Scientist: A tryptophan on a strand of the target sits between a long loop and a helix at the site this antibody Fv faces. The target is a DNA-binding protein from Lactococcus.

Target sequence: MSRTGITVDNKMIDAEGISNFYSIEVSTARNKICEMKKDKRFMQGDYFRMSGRVWFPAFDEFLKIKDEEKYR

Starting Fv: VH: QVQLVQSGAEVKKPGASVKVSCKAFGYTFTDFYIHWVRQAPGQGLEWVGWIDPEDGDTNYAQKFQGRVTMTRDTSISTAYMELSRLRSDDTAVYYCARVDDEEQSFAIWGQGTMVTVSS VL: DIQMTQSPSSVSASVGDRVTIACRASESVSKFLNWYQQRPGKAPQLLIYAASKLGSGVPSRFSGSGSGTDFTLTINSLQPEDFATYYCQQNLFSPPTFGGGTKLEIK

A model of the two together, with the target as the first chain:
Amino acid sequence: MSRTGITVDNKMIDAEGISNFYSIEVSTARNKICEMKKDKRFMQGDYFRMSGRVWFPAFDEFLKIKDEEKYR
Amino acid sequence: QVQLVQSGAEVKKPGASVKVSCKAFGYTFTDFYIHWVRQAPGQGLEWVGWIDPEDGDTNYAQKFQGRVTMTRDTSISTAYMELSRLRSDDTAVYYCARVDDEEQSFAIWGQGTMVTVSS
Amino acid sequence: DIQMTQSPSSVSASVGDRVTIACRASESVSKFLNWYQQRPGKAPQLLIYAASKLGSGVPSRFSGSGSGTDFTLTINSLQPEDFATYYCQQNLFSPPTFGGGTKLEIK
Repeated sequence: MSRTGITVDNKMIDAEGISNFYSIEVSTARNKICEMKKDKRFMQGDYFRMSGRVWFPAFDEFLKIKDEEKYR
Repeated sequence: QVQLVQSGAEVKKPGASVKVSCKAFGYTFTDFYIHWVRQAPGQGLEWVGWIDPEDGDTNYAQKFQGRVTMTRDTSISTAYMELSRLRSDDTAVYYCARVDDEEQSFAIWGQGTMVTVSS
Repeated sequence: DIQMTQSPSSVSASVGDRVTIACRASESVSKFLNWYQQRPGKAPQLLIYAASKLGSGVPSRFSGSGSGTDFTLTINSLQPEDFATYYCQQNLFSPPTFGGGTKLEIK
């Protein structure tokens, strides 16, 4: 996961793009998008406007928040 | 050119309902959520909710749950917000708004619809 | 809900002045903070998104900074058209919430 020194692009991104950026399987990327979509704490409407895509900066923040929850 | 055009001003009595329309131009209506934001005279901005025009799914601010209904007609690229059991403190300008592709912020606003609730 | 607190609620300034407006979130919203300008009788217009990025067509005299809970909008060399009300808004968490506004008046 490219967390240090790399800022994600301000764009909508799909599971294939996430898979390539984070070096994870496409199915894992797809599952993470779905997990975020179900998390009512986030602005789902602004983030998931296009089929199969998510706003990249919000997805990256979601991953950071989830990582922090693991180690609480 | 991307534009949101709203219906005209409304005057209502307490207990009535109002339905405001928001017609979209210049883009694929079903690709973006429509948000509704209101502003009482001399006051700040308050988010009411959103509708996904693709499937009609909605999300309302808790304060309006049970009194607001958002719908759309995709054949005429129009979203609606209906507010029932109106009170005098519902007097406000009601805006529809859409996010921009790149900015994910309310970059596109309708002109606003004044709803006045008085006896 | 995330509370957004703006200060000051109003400020008087002259053309050519530099003005700074503050916005504080009740918990971290990372860089998911927008600024809007609203002229009397008009819909709000986007100025700044992602805390510091200029919206389309926005003059470079506007700038934003901050992350987490503390954010600032700065207007350099005020112009007559800048006398308006300014709102911050967080868009990380649902519901999106706005600050109470800062009215910028001509001195």

Colleague: Every structure and every shift in binding here comes from computation, not measurement. Numbering runs sequentially along each chain. Antibody residues carry VH or VL, and unlabelled ones are the target's. Each mutant is built on, and compared with, the template, meaning the best design so far.

Scientist: Take VH Val99→Tyr, VL Phe32→Leu and VL Ser94→Trp. VH Val99 touches Asp46; VL Phe32 lies against Trp55, Pro57, Ala58 and Glu61; VL Ser94 meets Arg41's backbone and Met43. Does this mutant retain, exceed or fall short of the template's binding?

Colleague: Its predicted binding falls far short. No reliable pose emerges, and no single swap can be blamed.

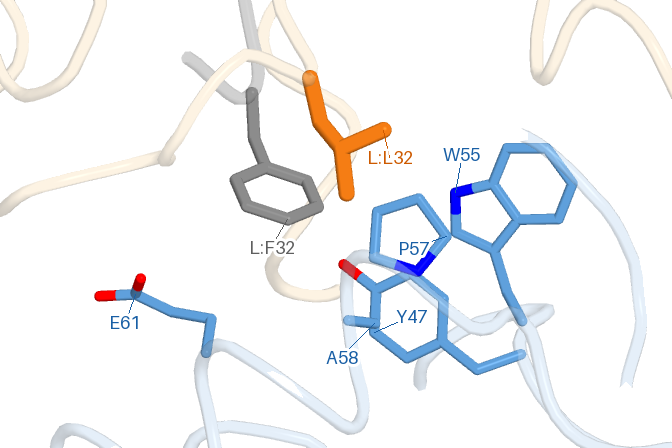
VL Phe32→Leu, with the old side chain gray, the new one orange, and target residues including Trp55 and Pro57 blue. Only one of the repeated predictions is pictured each time, with dashes for its possible hydrogen bonds; the description keeps to bonds found in a majority of the models.

Scientist: In CDR-H3, VH Asp101 forms a salt bridge with Arg49. Which way, if any, does VH Asp101→Leu move binding?

Colleague: Computed binding stays about put, so the template stands. Leucine rests against Asp46, Arg49 and Met50, while VH Asp52 pairs with Arg49, perhaps compensating.

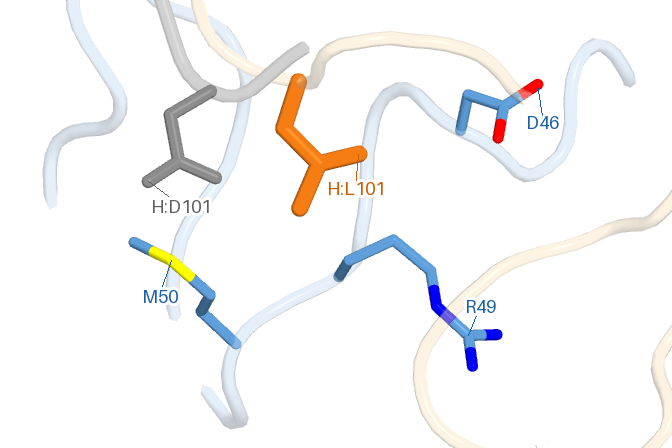
VH Asp101→Leu beside Asp46, Arg49 and Met50.

Scientist: VH Asp31 grazes Arg49 and Met50, VL Ser30 hydrogen-bonds to Glu61, and VL Phe93 touches Arg41, Phe42 and Ile65. Do VH Asp31→Trp, VL Ser30→Glu and VL Phe93→Gly, plus VL Phe32→Arg by Trp55, improve affinity?

Colleague: No, predicted affinity drops sharply, with no dependable pose. Losing aromatic rings and putting an acid near Glu61 could both hurt.

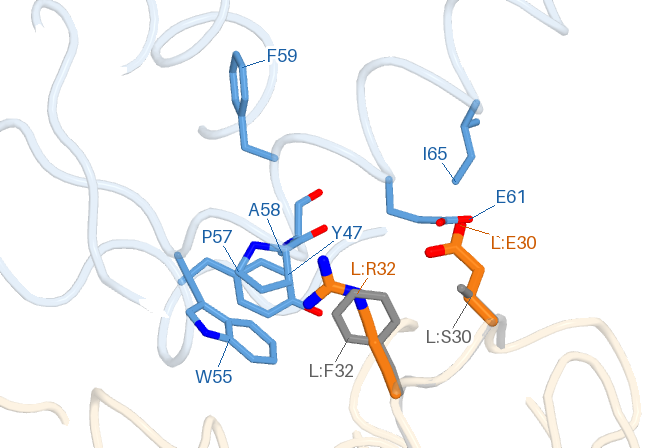
VL Phe32→Arg and VL Ser30→Glu, overlaid on the template's pose near Trp55 and Glu61.

Scientist: How does VL Ser30→Tyr alone, replacing Glu61's partner in CDR-L1, affect the bound state?

Colleague: The modelled complex is destabilised, and its pose is uncertain. Tyrosine keeps a hydroxyl but may be too long to place it as serine does.

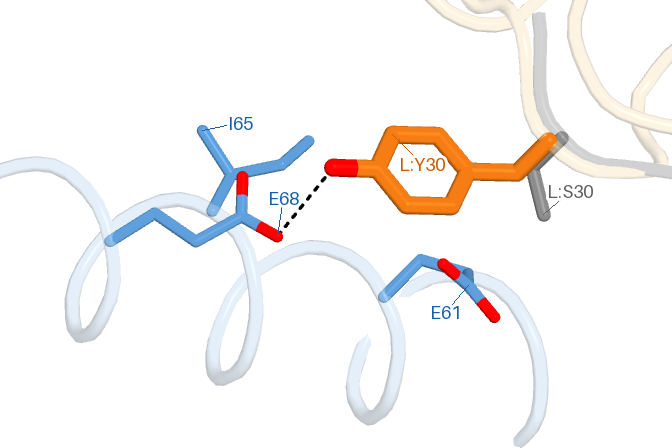
VL Ser30→Tyr near Glu61, Ile65 and Glu68.

Scientist: VH Tyr33 touches Gln44 and Gly45, and VL Pro96 touches Met43. How do VH Tyr33→Gln and VL Pro96→Val, with VL Phe32→Ile by Trp55, compare with the template?

Colleague: They fall short in predicted binding. Without a trustworthy pose, lost ring packing is only a guess.

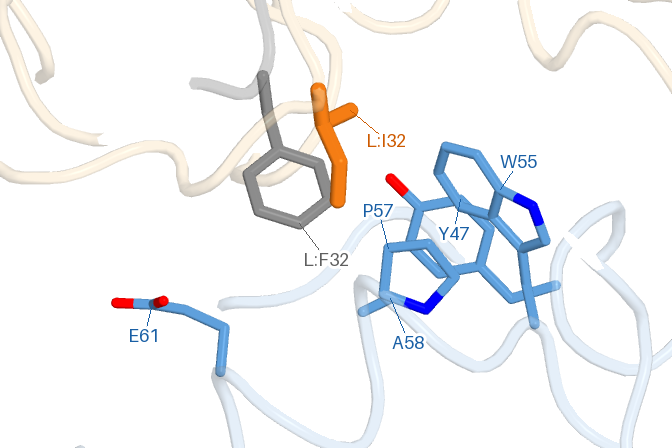
VL Phe32→Ile near Tyr47, Trp55 and Pro57.

Scientist: Back at the Arg49 salt bridge, where does VH Asp101→Ser send binding?

Colleague: Essentially nowhere, by prediction, and it isn't kept. Serine only brushes Met12, so that bridge seems dispensable.

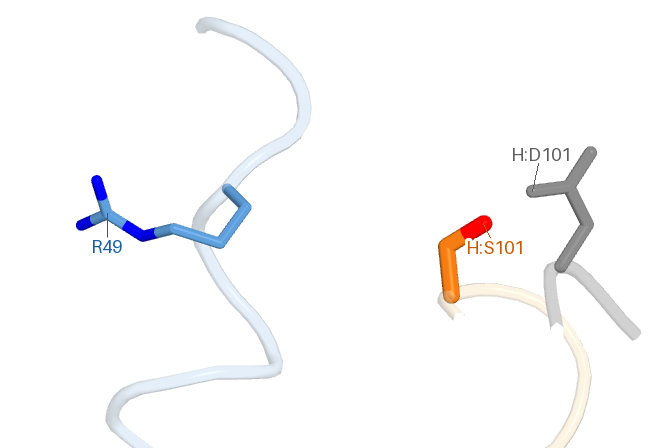
VH Asp101→Ser beside Arg49.

Scientist: Does VH Asp31→Gln, on the fringe of Arg49 and Met50, improve affinity?

Colleague: No, expected affinity is about steady, and the template remains. Glutamine skims Phe48, Arg49 and Met50, suggesting a peripheral position, though VH His35 loses its hydrogen bond to Asp46.

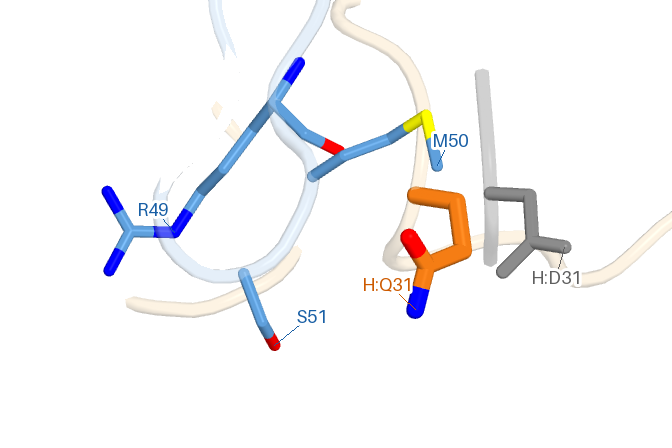
VH Asp31→Gln near Arg49, Met50 and Ser51.

Scientist: What does VL Ser30→Gly, again at Glu61's partner, do to the bound state?

Colleague: It is probably destabilised in the model. Glycine makes no lasting contact, and the missing hydroxyl may be why.

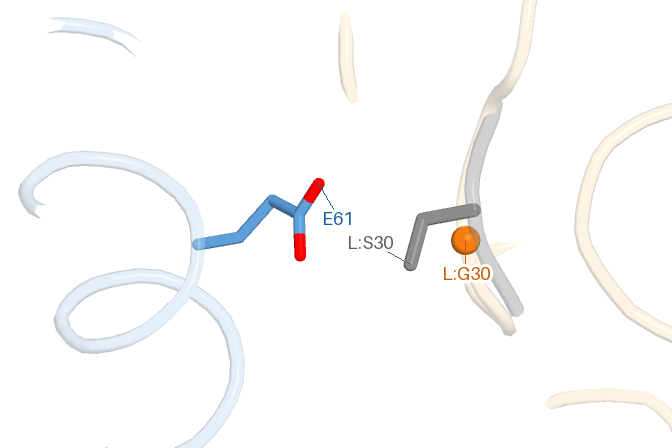
VL Ser30→Gly beside Glu61.

Scientist: Consider VL Ser30→Asn, VL Phe93→Glu and VL Pro96→Val. The originals touch Glu61, the Phe42–Ile65 patch and Met43, respectively. Is binding retained, exceeded or reduced?

Colleague: It is predicted to fall far short, without a settled pose. A charge against that greasy patch is one plausible cost.

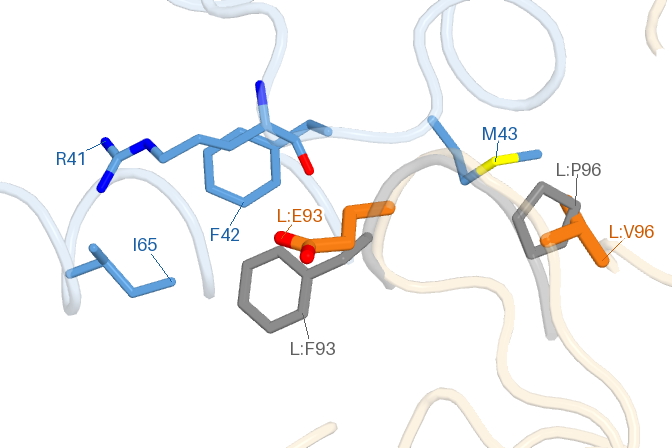
VL Phe93→Glu and VL Pro96→Val, overlaid on the template's pose near Phe42, Met43 and Ile65.

Scientist: VH Glu103 in CDR-H3 hardly reaches Trp55. In what direction does VH Glu103→Pro move binding?

Colleague: Steeply upward in the prediction, making this the template. Proline nestles against Asp46, Tyr47 and Trp55, and VH Glu102 gains contact with Trp55 as VL Phe32 loses it. Proline likely stiffens the loop and suits the aromatic surface, while removing an acid near Asp46.

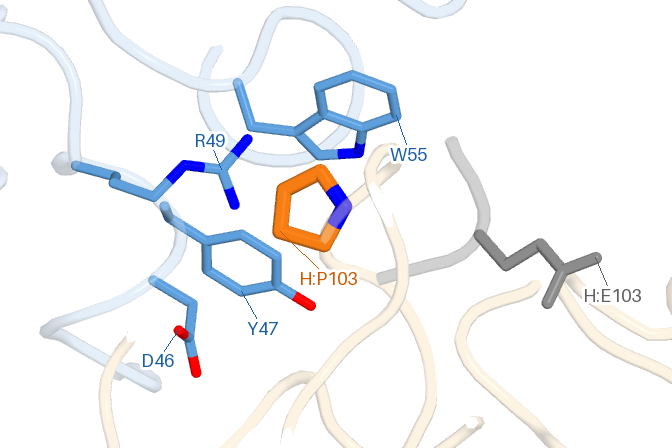
VH Glu103→Pro near Asp46, Tyr47 and Trp55, with the old binder overlaid on the new pose.

Scientist: VH Asp52 in CDR-H2 has no lasting contact. Does VH Asp52→Arg improve affinity?

Colleague: No, computed affinity drops. Arginine finds no steady partner either. VH Trp50 gains contacts while VL loses its hold on Met43 and a hydrogen bond to Tyr47, so the cost may be indirect.

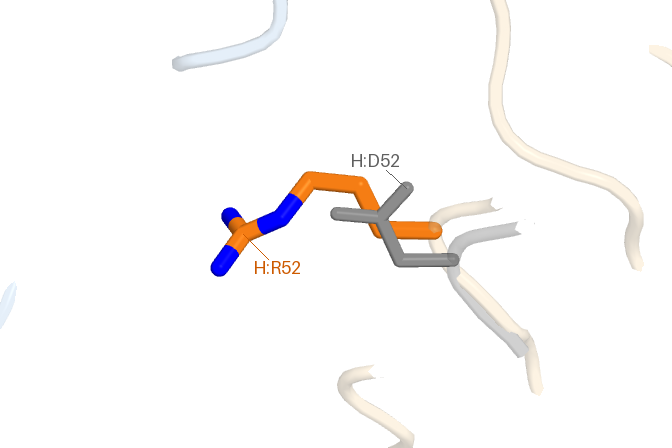
VH Asp52→Arg, with no target residue near enough to draw.

Scientist: Now VH Tyr33 touches Gly45 and Asp46, VH Asp101's backbone bonds to Arg49, VH Gln104 touches Trp55, and VL Pro96 touches Met43. How would you characterise the bound state with VH Tyr33→Ser, VH Asp101→Leu, VH Gln104→Asn and VL Pro96→Val?

Colleague: Destabilised, as modelled. Serine bonds to Asp46 and asparagine meets Tyr47 and Trp55, but leucine makes only glancing contact and valine none that lasts. The pose shifts and VH Pro103 leaves Asp46 and Trp55, which may explain the loss.

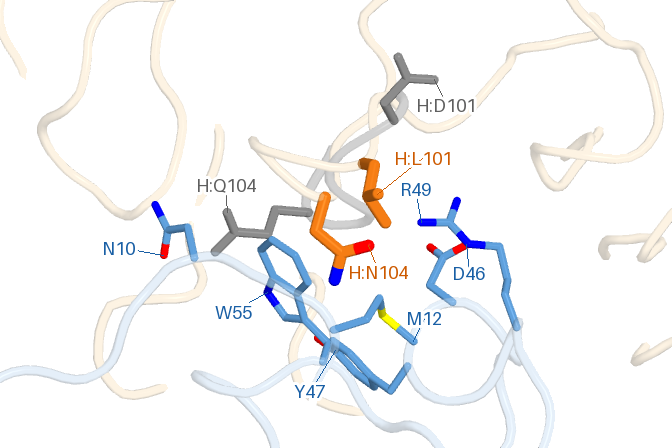
VH Gln104→Asn and VH Asp101→Leu near Met12, Tyr47 and Trp55.

Scientist: Take VH Asp101→Leu at the Arg49 contact, VH Gln104→Pro at Trp55, and VL Phe32→Trp, where phenylalanine touches Tyr47, Pro57, Ala58 and Glu61. Does this match, beat or trail the template?

Colleague: Predicted binding trails badly. In a shifted pose, leucine meets Met12, proline Trp55, and tryptophan Trp55 and Pro57. Losing the contacts of VH Glu102 with Trp55, VH Pro103 with Asp46 and VL Ser30 with Glu61 may outweigh these.

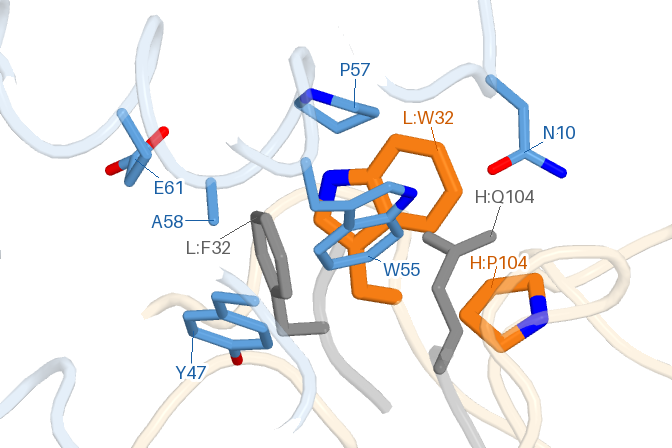
VL Phe32→Trp and VH Gln104→Pro near Trp55 and Pro57.

Scientist: VH Asp31 grazes Arg49, VH Tyr33 touches Gly45 and Asp46, VL Leu92 meets Met43's backbone and Glu61, and VL Phe93 covers Phe42 and Ile65. Which way do VH Asp31→Asn, VH Tyr33→Leu, VL Leu92→Val and VL Phe93→Tyr move binding?

Colleague: Far downward, by prediction. No pose is credible, so contacts can't explain it.

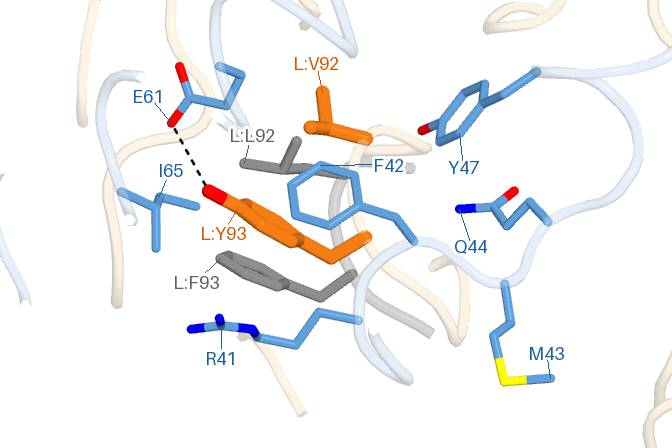
VL Phe93→Tyr and VL Leu92→Val near Phe42, Met43 and Ile65.

Scientist: Does affinity improve with VH Asp52→Arg at that unengaged position, VH Gln104→Pro at Trp55, and VL Phe32→Trp by Tyr47 and Pro57?

Colleague: Yes, predicted affinity improves, and this becomes the template. The pose shifts: arginine reaches Met50, proline lies on Trp55, and tryptophan spans Asn10, Trp55 and Pro57. VH Tyr33 and VH Trp50 gain hydrogen bonds to the target's backbone. Since the arginine loses alone, and the other two lose alongside VH Asp101→Leu, the benefit seems to depend on the combination.

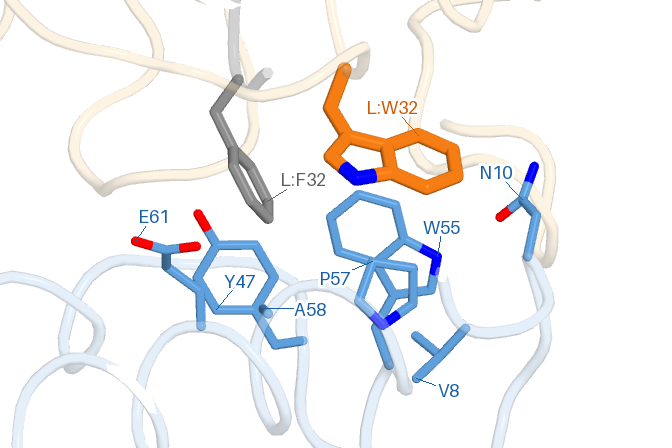
VL Phe32→Trp near Asn10, Trp55 and Pro57.

Scientist: Here VH Tyr33 meets Asp46 and Phe48's backbone, VH Asp55 touches Met50, VH Asp101 pairs with Arg49 and Arg53, and VH Pro104 touches Trp55. What is the impact of VH Tyr33→Thr, VH Asp55→Pro, VH Asp101→Glu and VH Pro104→Tyr?

Colleague: The computed bound state is destabilised. Threonine bonds to Asp46, glutamate keeps the salt bridges, and the new tyrosine meets Asn10, Asp46 and Trp55. But VH Pro55 only skims Met50, VH Arg52 leaves it, and the Phe48 bond goes, which perhaps costs more.

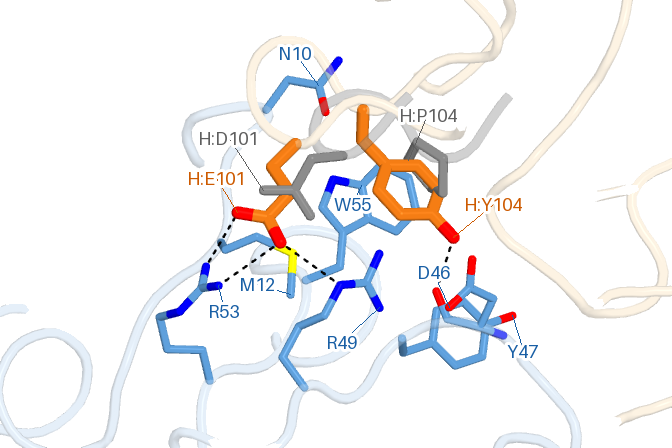
VH Asp101→Glu and VH Pro104→Tyr near Arg49, Arg53 and Trp55.

Scientist: VH Asn59 hydrogen-bonds to Gln44, VH Val99 touches Asp46, VH Asp101 pairs with those arginines, and VH Ser105 has no steady partner. With VH Asn59→Ser, VH Val99→Ser, VH Asp101→Leu and VH Ser105→His, does the mutant retain, exceed or fall short of the template's binding?

Colleague: It exceeds it in the prediction and becomes the template. VH Ser59 keeps the Gln44 bond, VH Ser99 hydrogen-bonds to Asp46, and VH Leu101 lies against Met12, Tyr47 and Arg49, while VH His105 stays unengaged. A hydroxyl plausibly suits Asp46 better than valine does, but no swap can be credited alone.

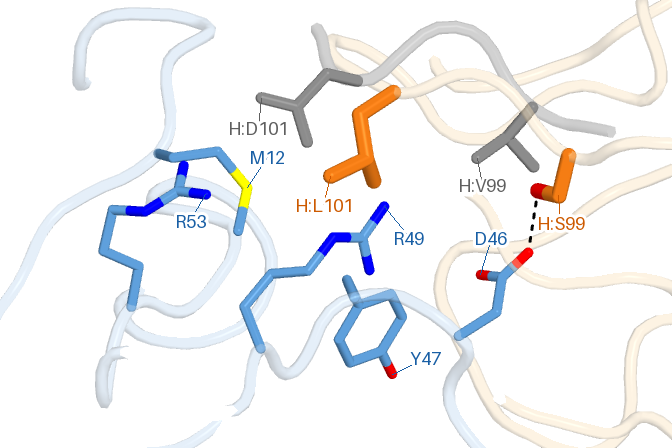
VH Asp101→Leu and VH Val99→Ser near Met12, Asp46, Tyr47 and Arg49.

Scientist: Which design is best overall?

Colleague: That one, with a confidently modelled interface and predicted binding far above the start's. It carries VH Asp52→Arg, VH Asn59→Ser, VH Val99→Ser, VH Asp101→Leu, VH Glu103→Pro, VH Gln104→Pro, VH Ser105→His and VL Phe32→Trp.

Final Fv: VH: QVQLVQSGAEVKKPGASVKVSCKAFGYTFTDFYIHWVRQAPGQGLEWVGWIRPEDGDTSYAQKFQGRVTMTRDTSISTAYMELSRLRSDDTAVYYCARSDLEPPHFAIWGQGTMVTVSS VL: DIQMTQSPSSVSASVGDRVTIACRASESVSKWLNWYQQRPGKAPQLLIYAASKLGSGVPSRFSGSGSGTDFTLTINSLQPEDFATYYCQQNLFSPPTFGGGTKLEIK

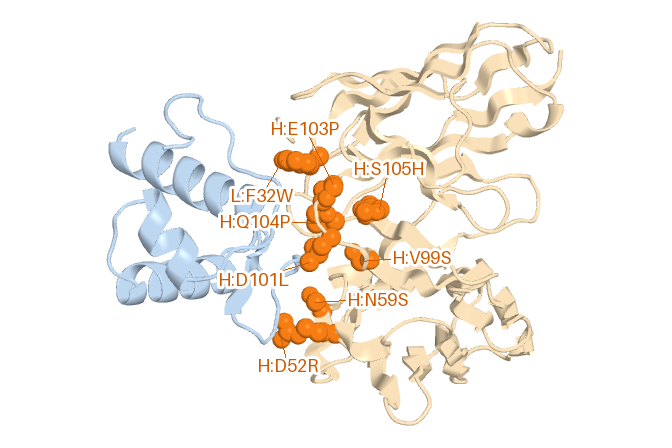
The final complex, with the target pale blue, the binder pale orange and side chains changed from the start as orange spheres.

Scientist: So what does this target want from a binder?

Colleague: The predictions favor rings around Tyr47 and Trp55. Proline at VH 103 has the clearest support, while proline at VH 104 and tryptophan at VL 32 succeed only in a particular combination. They also favor hydrogen-bonding side chains along the loop from Gln44 to Phe48, namely VH Tyr33, VH His35, VH Trp50, VH Ser59 and VH Ser99, with VL Phe93 covering Phe42 and Ile65. VH 101 needs no charge, despite Arg49.

They disfavor replacing VH Tyr33, VL Phe93 or VL Pro96, or making VL 32 nonaromatic, though that evidence comes from combined swaps. Where VL Ser30 bonds to Glu61, they argue against tyrosine and probably glycine.